A tryptophan on a helix, with other aromatic residues and several arginines nearby, marked the binding site on the target, an N-acetyltransferase domain-containing protein from Olsenella. The binder was an 88-residue minibinder.

Target sequence: MAEILPMTEADLEAKARLHVRCWHETYEGLVPQAWLDENITYGRMLARQRRIGWERVLLAWDRGVPVGFASWEDEARAWAGRRGVSEVSSIYLLRSHQGRGVGRALMEAALERCAHESVALLVLAGNDRAIGFYEHLGFSLTGRSVADEPLTELEMLR

Starting binder sequence: MSEDEKAERFLEELEAFVDGIENGESYPEDVRDAIDAIYFLLGTDEVIDPRSPEFRRRFNETMARLRSMSPEELREAVRSAAYFAALG

The two are predicted to dock like this:
């Protein structure tokens, strides 16, 4: 059973390695592989995490090994155009730990930390697995999208 | 709008974000997607304060380099930065 714990500064390197693995696994077949290989690297993800901080990040640990993470914002970012709504800004899990309740545990823990009961997220158009996962957790597509070429992200709300 | 015009507008939007940060009109935390695109285009793993003179210098050098590219090279660079920002 995975433990869900707040991220600390000591977890920076482990989280960056996990982040790289999660993105490569999640976006296989949705984003060009050559692009992922070239651009989604340990150094880049570590630098990014240091810039944005770790105060609103949870890690899922399986016997001392990080297997997933989630992050949230107490107030949804400007893209949402909403007040009184929190955001789950990321949630990722290694393929090896999908279908075992870890994703639900991560999302539930992140939702408990959100300031608001209403929560929004964005999901990449075409990522049907993620959309299905969020629907099972009580999110629904709102019909809004954020169209940024080359990708479109779809709003879901709970 | 042509693909070349879209790429130039993307760069103009990033310039506006950097100007806003420097003038105290916004913070990196509030505009994460733009910041992710900018750092991607800078091509650095270093953490540099967005309000510092060093950040401005590197940003200006990067923008000059991007604007000297062929239209196709610029379009691909902007496309890559947009991929990164969207997934963040």
């Amino acid at each position: 059973m995975a433990e869900i714990l707040p991220m600390t500064e000591a977890d920076l390197e482990a989280k960056a390695r996990l982040h790289v693995r999660c993105w490569h696994e999640t976006y296989e077949g949705l984003v060009p592989q050559a692009w992922l290989d070239e651009n989604i690297t340990y150094g880049r993800m570590l630098a990014r995490q240091r810039r944005i901080g770790w105060e609103r990040v949870l890690l899922a640990w399986d016997r001392g090994v990080p297997v997933g993470f989630a992050s949230w914002e107490d107030e949804a970012r400007a893209w949402a155009g909403r007040r009184g709504v929190s955001e789950v800004s990321s949630i990722y899990l290694l393929r090896s730990h999908q279908g075992r309740g870890v994703g639900r545990a991560l999302m539930e823990a992140a939702l408990e930390r959100c300031a608001h009961e209403s929560v929004a997220l964005l999901v990449l158009a075409g990522n049907d697995r993620a959309i299905g996962f969020y629907e099972h957790l009580g999110f629904s597509l709102t019909g809004r999208s954020v169209a940024d070429e080359p990708l479109t992200e779809l709003e879901m709300l709970r | 709008m042509s693909e070349d015009e879209k790429a130039e507008r993307f760069l103009e939007e990033l310039e506006a974000f950097v100007d806003g940060i420097e003038n105290g009109e916004s913070y990196p935390e509030d505009v994460r997607d733009a910041i992710d695109a900018i750092y991607f285009l800078l091509g650095t793993d270093e953490v540099i304060d967005p309000r510092s003179p060093e950040f401005r210098r590197r940003f200006n050098e990067t923008m000059a380099r991007l604007r000297s590219m062929s239209p196709e090279e610029l379009r691909e660079a902007v496309r890559s930065a947009a991929y990164f920002a969207a997934l963040g």

All structures and binding effects here came from computation, not experiment. Each mutant was made from, and compared with, the best design so far, called the working design. All mutations were in the binder.

## Mutant 1

Tyr39→Ile/Phe40→Lys/Tyr83→Arg was predicted to destabilize the complex greatly. In helix 2, Tyr39 had rested on target Arg51, and Phe40 on target Trp35, Asn39 and Arg44. In helix 4, Tyr83 had covered target Pro32, Trp35, Pro150 and Leu151. No reliable pose emerged, possibly because positive charges suited neither the nonpolar surface nor the arginines.

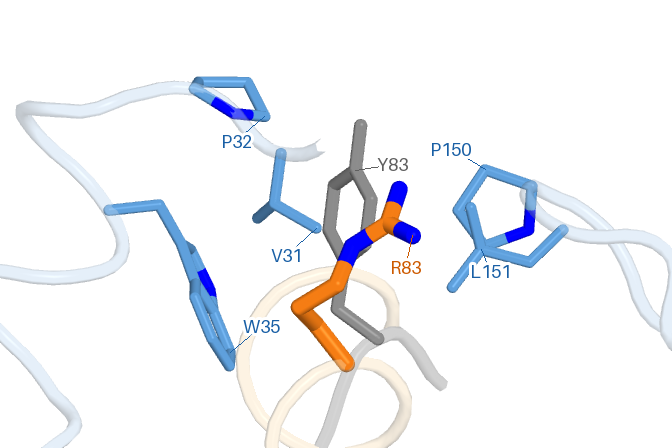
Tyr83→Arg laid onto the earlier pose near target Trp35, Pro150 and Leu151, with the old side chain gray, the new one orange and target residues blue. Dashes in these pictures mark polar contacts in a single prediction; some don't hold up in repeat predictions, and the text doesn't count them.

## Mutant 2

Phe84→Ile/Gly88→Ala had a strongly negative predicted effect. Phe84, in helix 4, had nestled among target Trp23, Trp35, Ile40, Arg44, Met45 and Arg48, whereas isoleucine kept only Trp35, suggesting a poorly filled pocket. At the binder's C-terminus, alanine also lacked the backbone hydrogen bond that Gly88 had made to target Arg48.

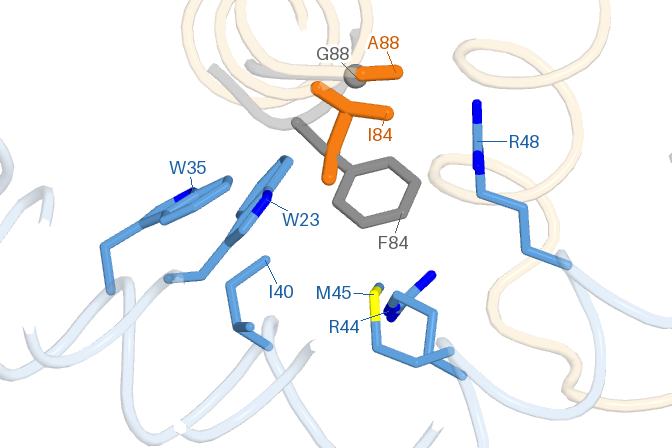
Phe84→Ile/Gly88→Ala with target Trp23, Trp35, Met45 and Arg48.

## Mutant 3

Lys6→Asn/Arg32→Tyr was predicted to be harmless, but no improvement, and was not kept. Helix 1 lost the salt bridge from Lys6 to target Glu149. In helix 2, Arg32 had paired with target Glu73 and touched Ile52, while tyrosine made no lasting contact. Arg32 had also been close to target arginines, so relief of repulsion may have offset the losses.

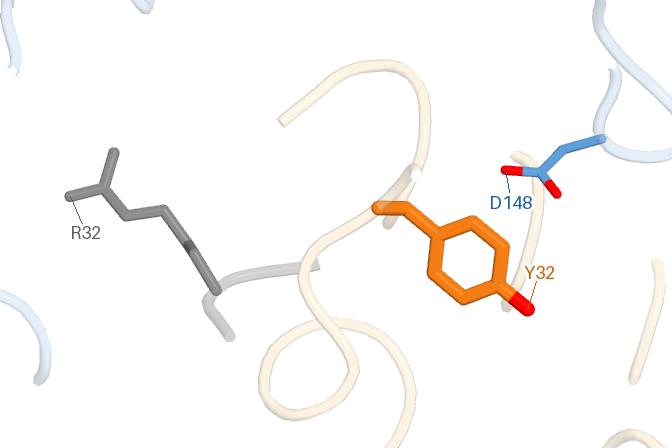
Arg32→Tyr and target Asp148, with the old binder laid onto the new pose.

## Mutant 4

With Tyr39→Asp/Ser80→Tyr, predicted affinity was much lower. Asp39 gained a salt bridge to target Arg51, but Tyr80, in helix 4, lay against target Trp35 without the serine's hydrogen bond. The binder shifted, and its Asp36 and Val47 lost packing on target Arg48 and Arg51, respectively. The tyrosine may have been too bulky.

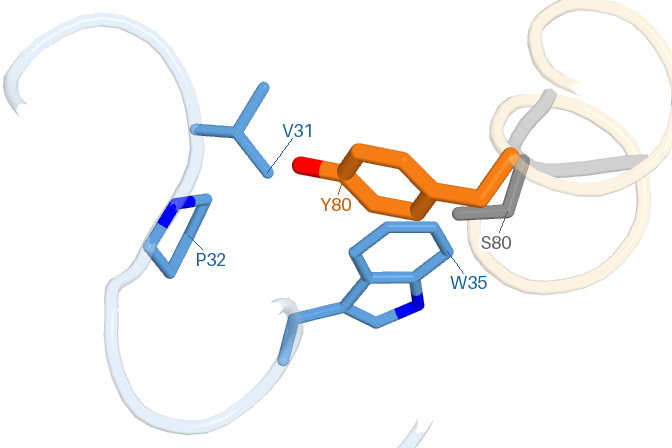
Ser80→Tyr near target Val31, Pro32 and Trp35, with the old binder laid onto the new pose.

## Mutant 5

Ala82→Ile/Phe84→Gln was predicted to be very harmful. In helix 4, Ala82 had only grazed target Glu149 and Pro150, while Phe84 had filled the pocket by target Trp23 and Trp35. The mutant could not be placed with confidence. A polar amide in that largely hydrophobic pocket was a plausible cause, though the added bulk at position 82 could have contributed.

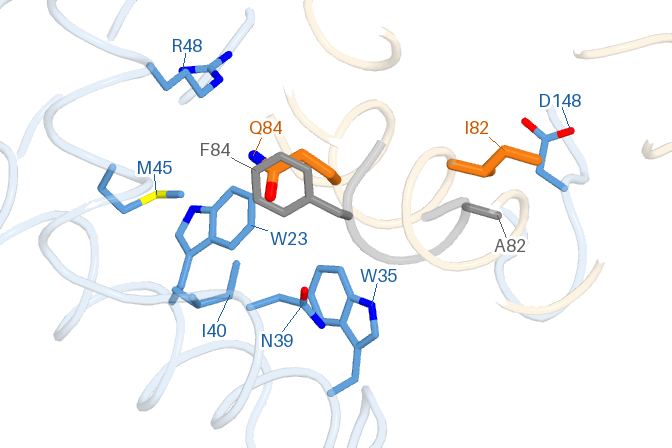
Ala82→Ile/Phe84→Gln with target Trp23, Trp35, Ile40 and Asp148.

## Mutant 6

The predicted effect of Arg79→Gly/Ser80→Lys was strongly negative. Arg79 had leaned on target Pro150, and Ser80 had hydrogen-bonded to target Trp35. The mutant's pose was uncertain. Lysine, like tyrosine before it, may have been too large for position 80, and glycine may have loosened helix 4.

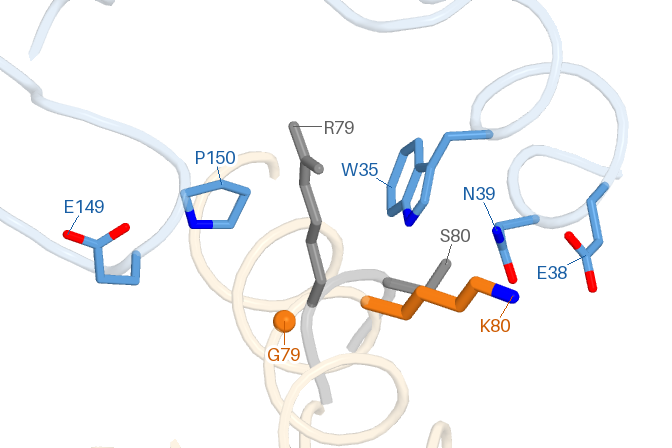
Arg79→Gly/Ser80→Lys beside target Trp35, Glu149 and Pro150.

## Mutant 7

Arg32→Met/Val47→Thr/Leu87→Tyr was predicted to destabilize the complex. Met32 gave up the salt bridge to target Glu73. Thr47, in a loop, traded packing on target Arg50 for a hydrogen bond to the target's Ala47 backbone. At the end of helix 4, Tyr87 kept target Trp23 and Tyr27, left Val31 and Leu151, and reached Tyr92, Leu124 and Glu153. Binder residues 83 and 86 lost some packing, so the larger ring may have displaced its neighbors.

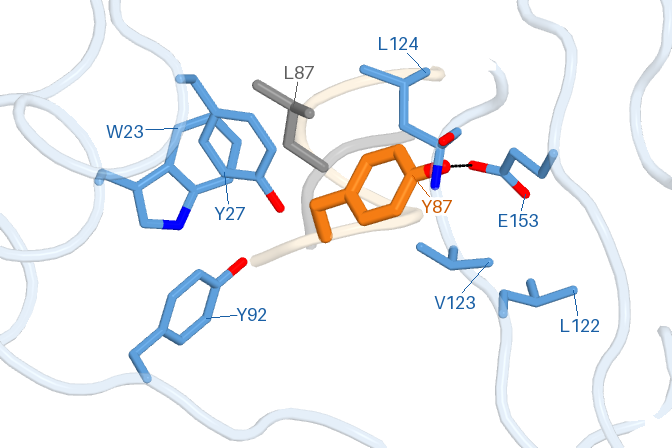
Leu87→Tyr among target Trp23, Tyr27, Tyr92, Leu124 and Glu153.

## Mutant 8

For Tyr39→Leu/Phe40→Glu, predicted affinity was far lower. The rings that had lain against target Arg51 and Trp35 were both gone, and no dependable pose was found. Glutamate might have complemented target Arg44, but like lysine it was probably a poor cover for the tryptophan.

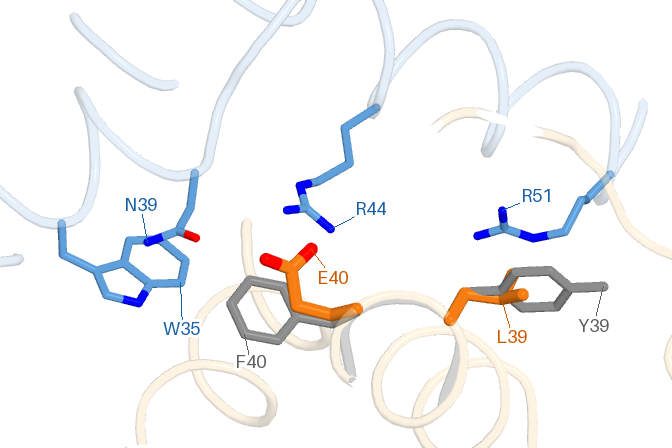
Tyr39→Leu/Phe40→Glu laid onto the earlier pose near target Trp35, Asn39, Arg44 and Arg51.

## Mutant 9

Tyr39→Gln/Ala86→Tyr was predicted to be harmful. Gln39 still lay against target Arg51. In helix 4, Tyr86 exchanged alanine's contact with target Leu151 for Val146 and a backbone hydrogen bond to Arg77. Binder Glu29 gained a salt bridge to target Arg56, while binder Lys6 lost its own to Glu149. These mixed changes did not clearly explain the outcome.

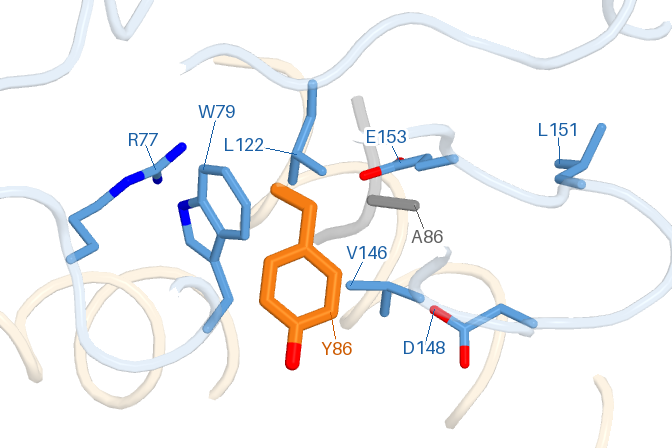
Ala86→Tyr near target Arg77, Val146 and Leu151.

## Mutant 10

Ile35→Leu/Tyr83→Ile was predicted to stabilize the complex, and this mutant became the working design. Ile35, in helix 2, had only brushed target Arg51, and leucine made no persistent contact. Ile83 kept target Trp35, Pro150 and Leu151 but let go of Pro32, while the binder's Gly88 backbone gained a hydrogen bond to target His19. A fully nonpolar residue 83 may have suited this patch, although neither mutation was tested alone.

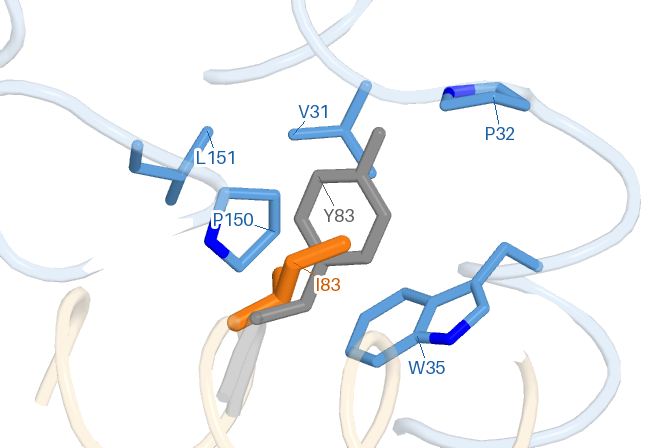
Tyr83→Ile near target Pro32, Trp35, Pro150 and Leu151.

## Mutant 11

Glu29→Gln/Phe40→Ser/Phe84→His was predicted to destabilize the complex severely. Glu29, in helix 2, had hardly reached target Arg77, but both phenylalanines had pressed against target Trp35. The binder found no convincing pose. Serine and histidine, being smaller and more polar, probably could not replace that hydrophobic cover.

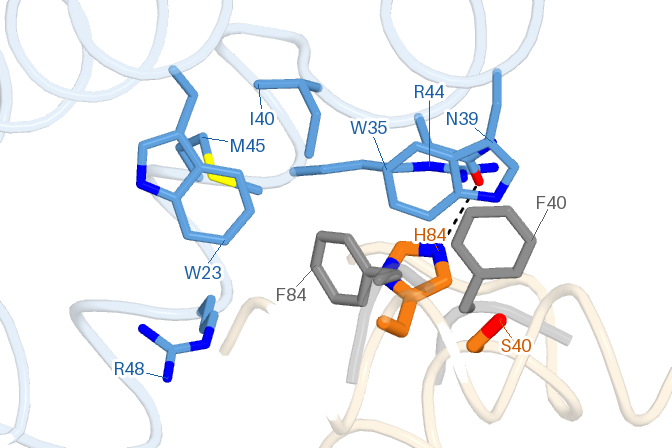
Phe40→Ser/Phe84→His with target Trp35, Asn39, Ile40 and Met45.

## Mutant 12

Asp33→Ser/Tyr39→Phe/Ala86→Glu left predicted affinity about the same and was not carried forward. Helix 2 lost the salt bridge from Asp33 to target Arg77, while Phe39 preserved the packing on target Arg51. Glu86 reached target Asp148 but sat near its negative charge and that of Glu153. The added packing may have balanced the less favorable electrostatics.

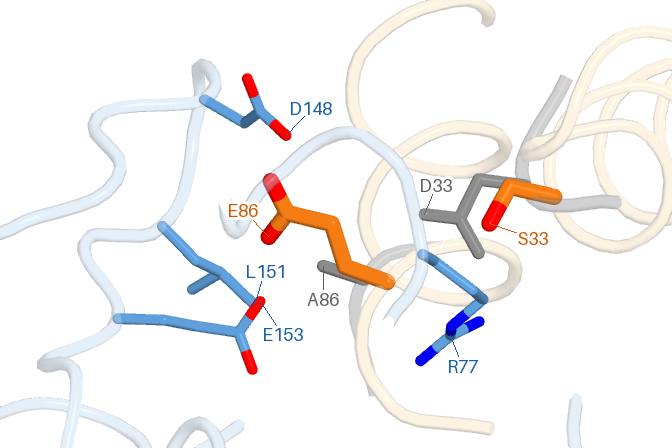
Asp33→Ser/Ala86→Glu near target Arg77, Asp148 and Glu153.

## Mutant 13

Tyr39→Phe/Ile83→Phe had a positive predicted effect, and both mutations entered the working design. Phe39 again rested on target Arg51. Phe83 kept target Trp35 and Leu151, left Pro150, and extended to Trp23, Val31 and Leu124. A large ring without a hydroxyl seemed to fill this hydrophobic hollow well, though the pairing left its own share of the gain unproven.

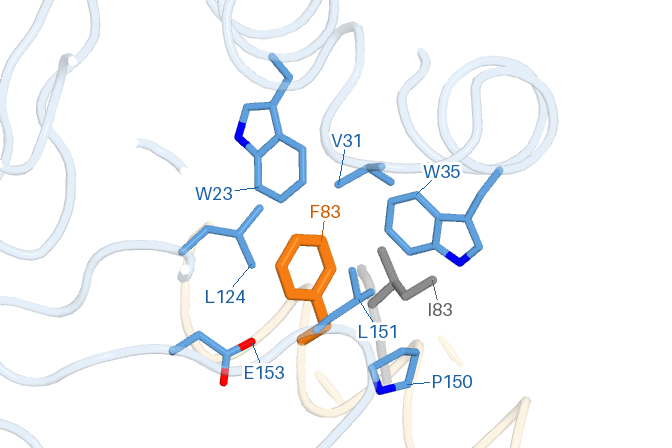
Ile83→Phe among target Trp23, Val31, Trp35, Leu124 and Leu151.

## Mutant 14

Predicted affinity was much lower with Asp36→Gln/Arg79→His. Asp36, in helix 2, had formed salt bridges with target Arg48 and Arg51, which neutral glutamine scarcely contacted. His79 lost the arginine's packing on target Pro150 and its hydrogen bond to the Glu149 backbone. Removing the negative charge facing those target arginines was a likely cost.

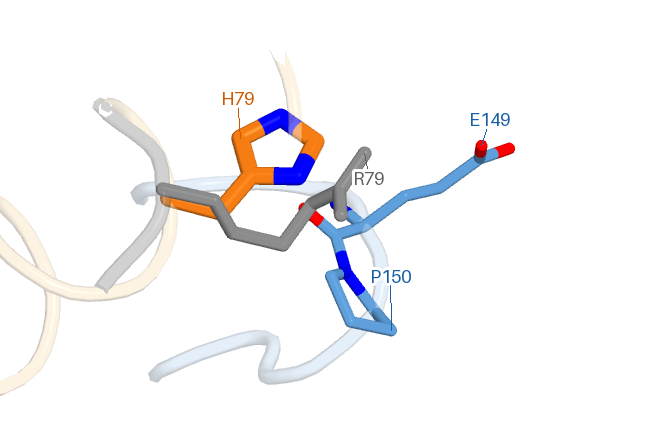
Arg79→His beside target Glu149 and Pro150.

## Mutant 15

Phe40→Leu/Arg79→Ala/Ser80→Gly was predicted to be helpful, and all three mutations were kept. Leu40 stayed on target Trp35 and Asn39 but released Arg44, which binder Gly43 now hydrogen-bonded through its backbone. Ala79 and Gly80 only skimmed the target, giving up hydrogen bonds to Glu149 and Trp35, respectively, while binder Phe83 gained target Tyr27. Smaller side chains may have let helix 4 settle more favorably. Since Arg79's contacts proved dispensable here, suspicion for the previous mutant fell more heavily on Asp36→Gln.

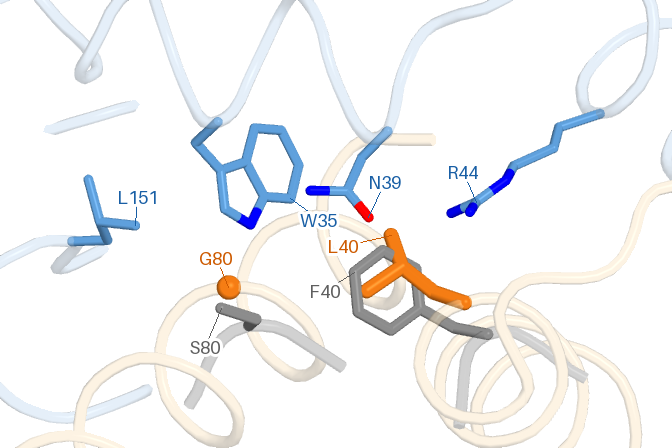
Phe40→Leu/Ser80→Gly near target Trp35, Asn39, Arg44 and Leu151.

## The final design

Mutant 15 was the best overall, with a confidently modelled interface and much higher predicted affinity than the starting binder. Relative to the start, it carried Ile35→Leu/Tyr39→Phe/Phe40→Leu/Arg79→Ala/Ser80→Gly/Tyr83→Phe.

Final binder sequence: MSEDEKAERFLEELEAFVDGIENGESYPEDVRDALDAIFLLLGTDEVIDPRSPEFRRRFNETMARLRSMSPEELREAVAGAAFFAALG

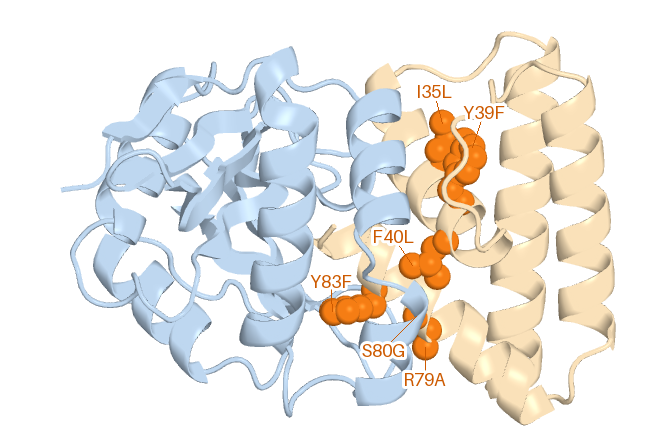
The final complex, with the target pale blue, the binder pale orange and side chains that differ from the start as orange spheres.

## What the predictions favored

The predictions favored hydrophobic cover around target Trp23 and Trp35, supplied by binder Phe83, Phe84 and Leu87, with leucine or phenylalanine at position 40. Phenylalanine at 84 was never successfully replaced, even by isoleucine. Beside this core, they favored Asp36 paired with target Arg48 and Arg51, an aromatic residue 39 against Arg51, and small residues at 80 and perhaps 79. Binder Gly88 offered a backbone hydrogen bond at the chain's end, while the salt bridges from Lys6, Arg32 and Asp33 appeared more expendable.

The modelled results argued against charged or strongly polar residues at binder positions 40, 83 and 84, bulk at 80, loss of the charge at 36 and, less firmly, tyrosine at 86 or 87. Every mutant combined mutations, so these preferences remained inferences.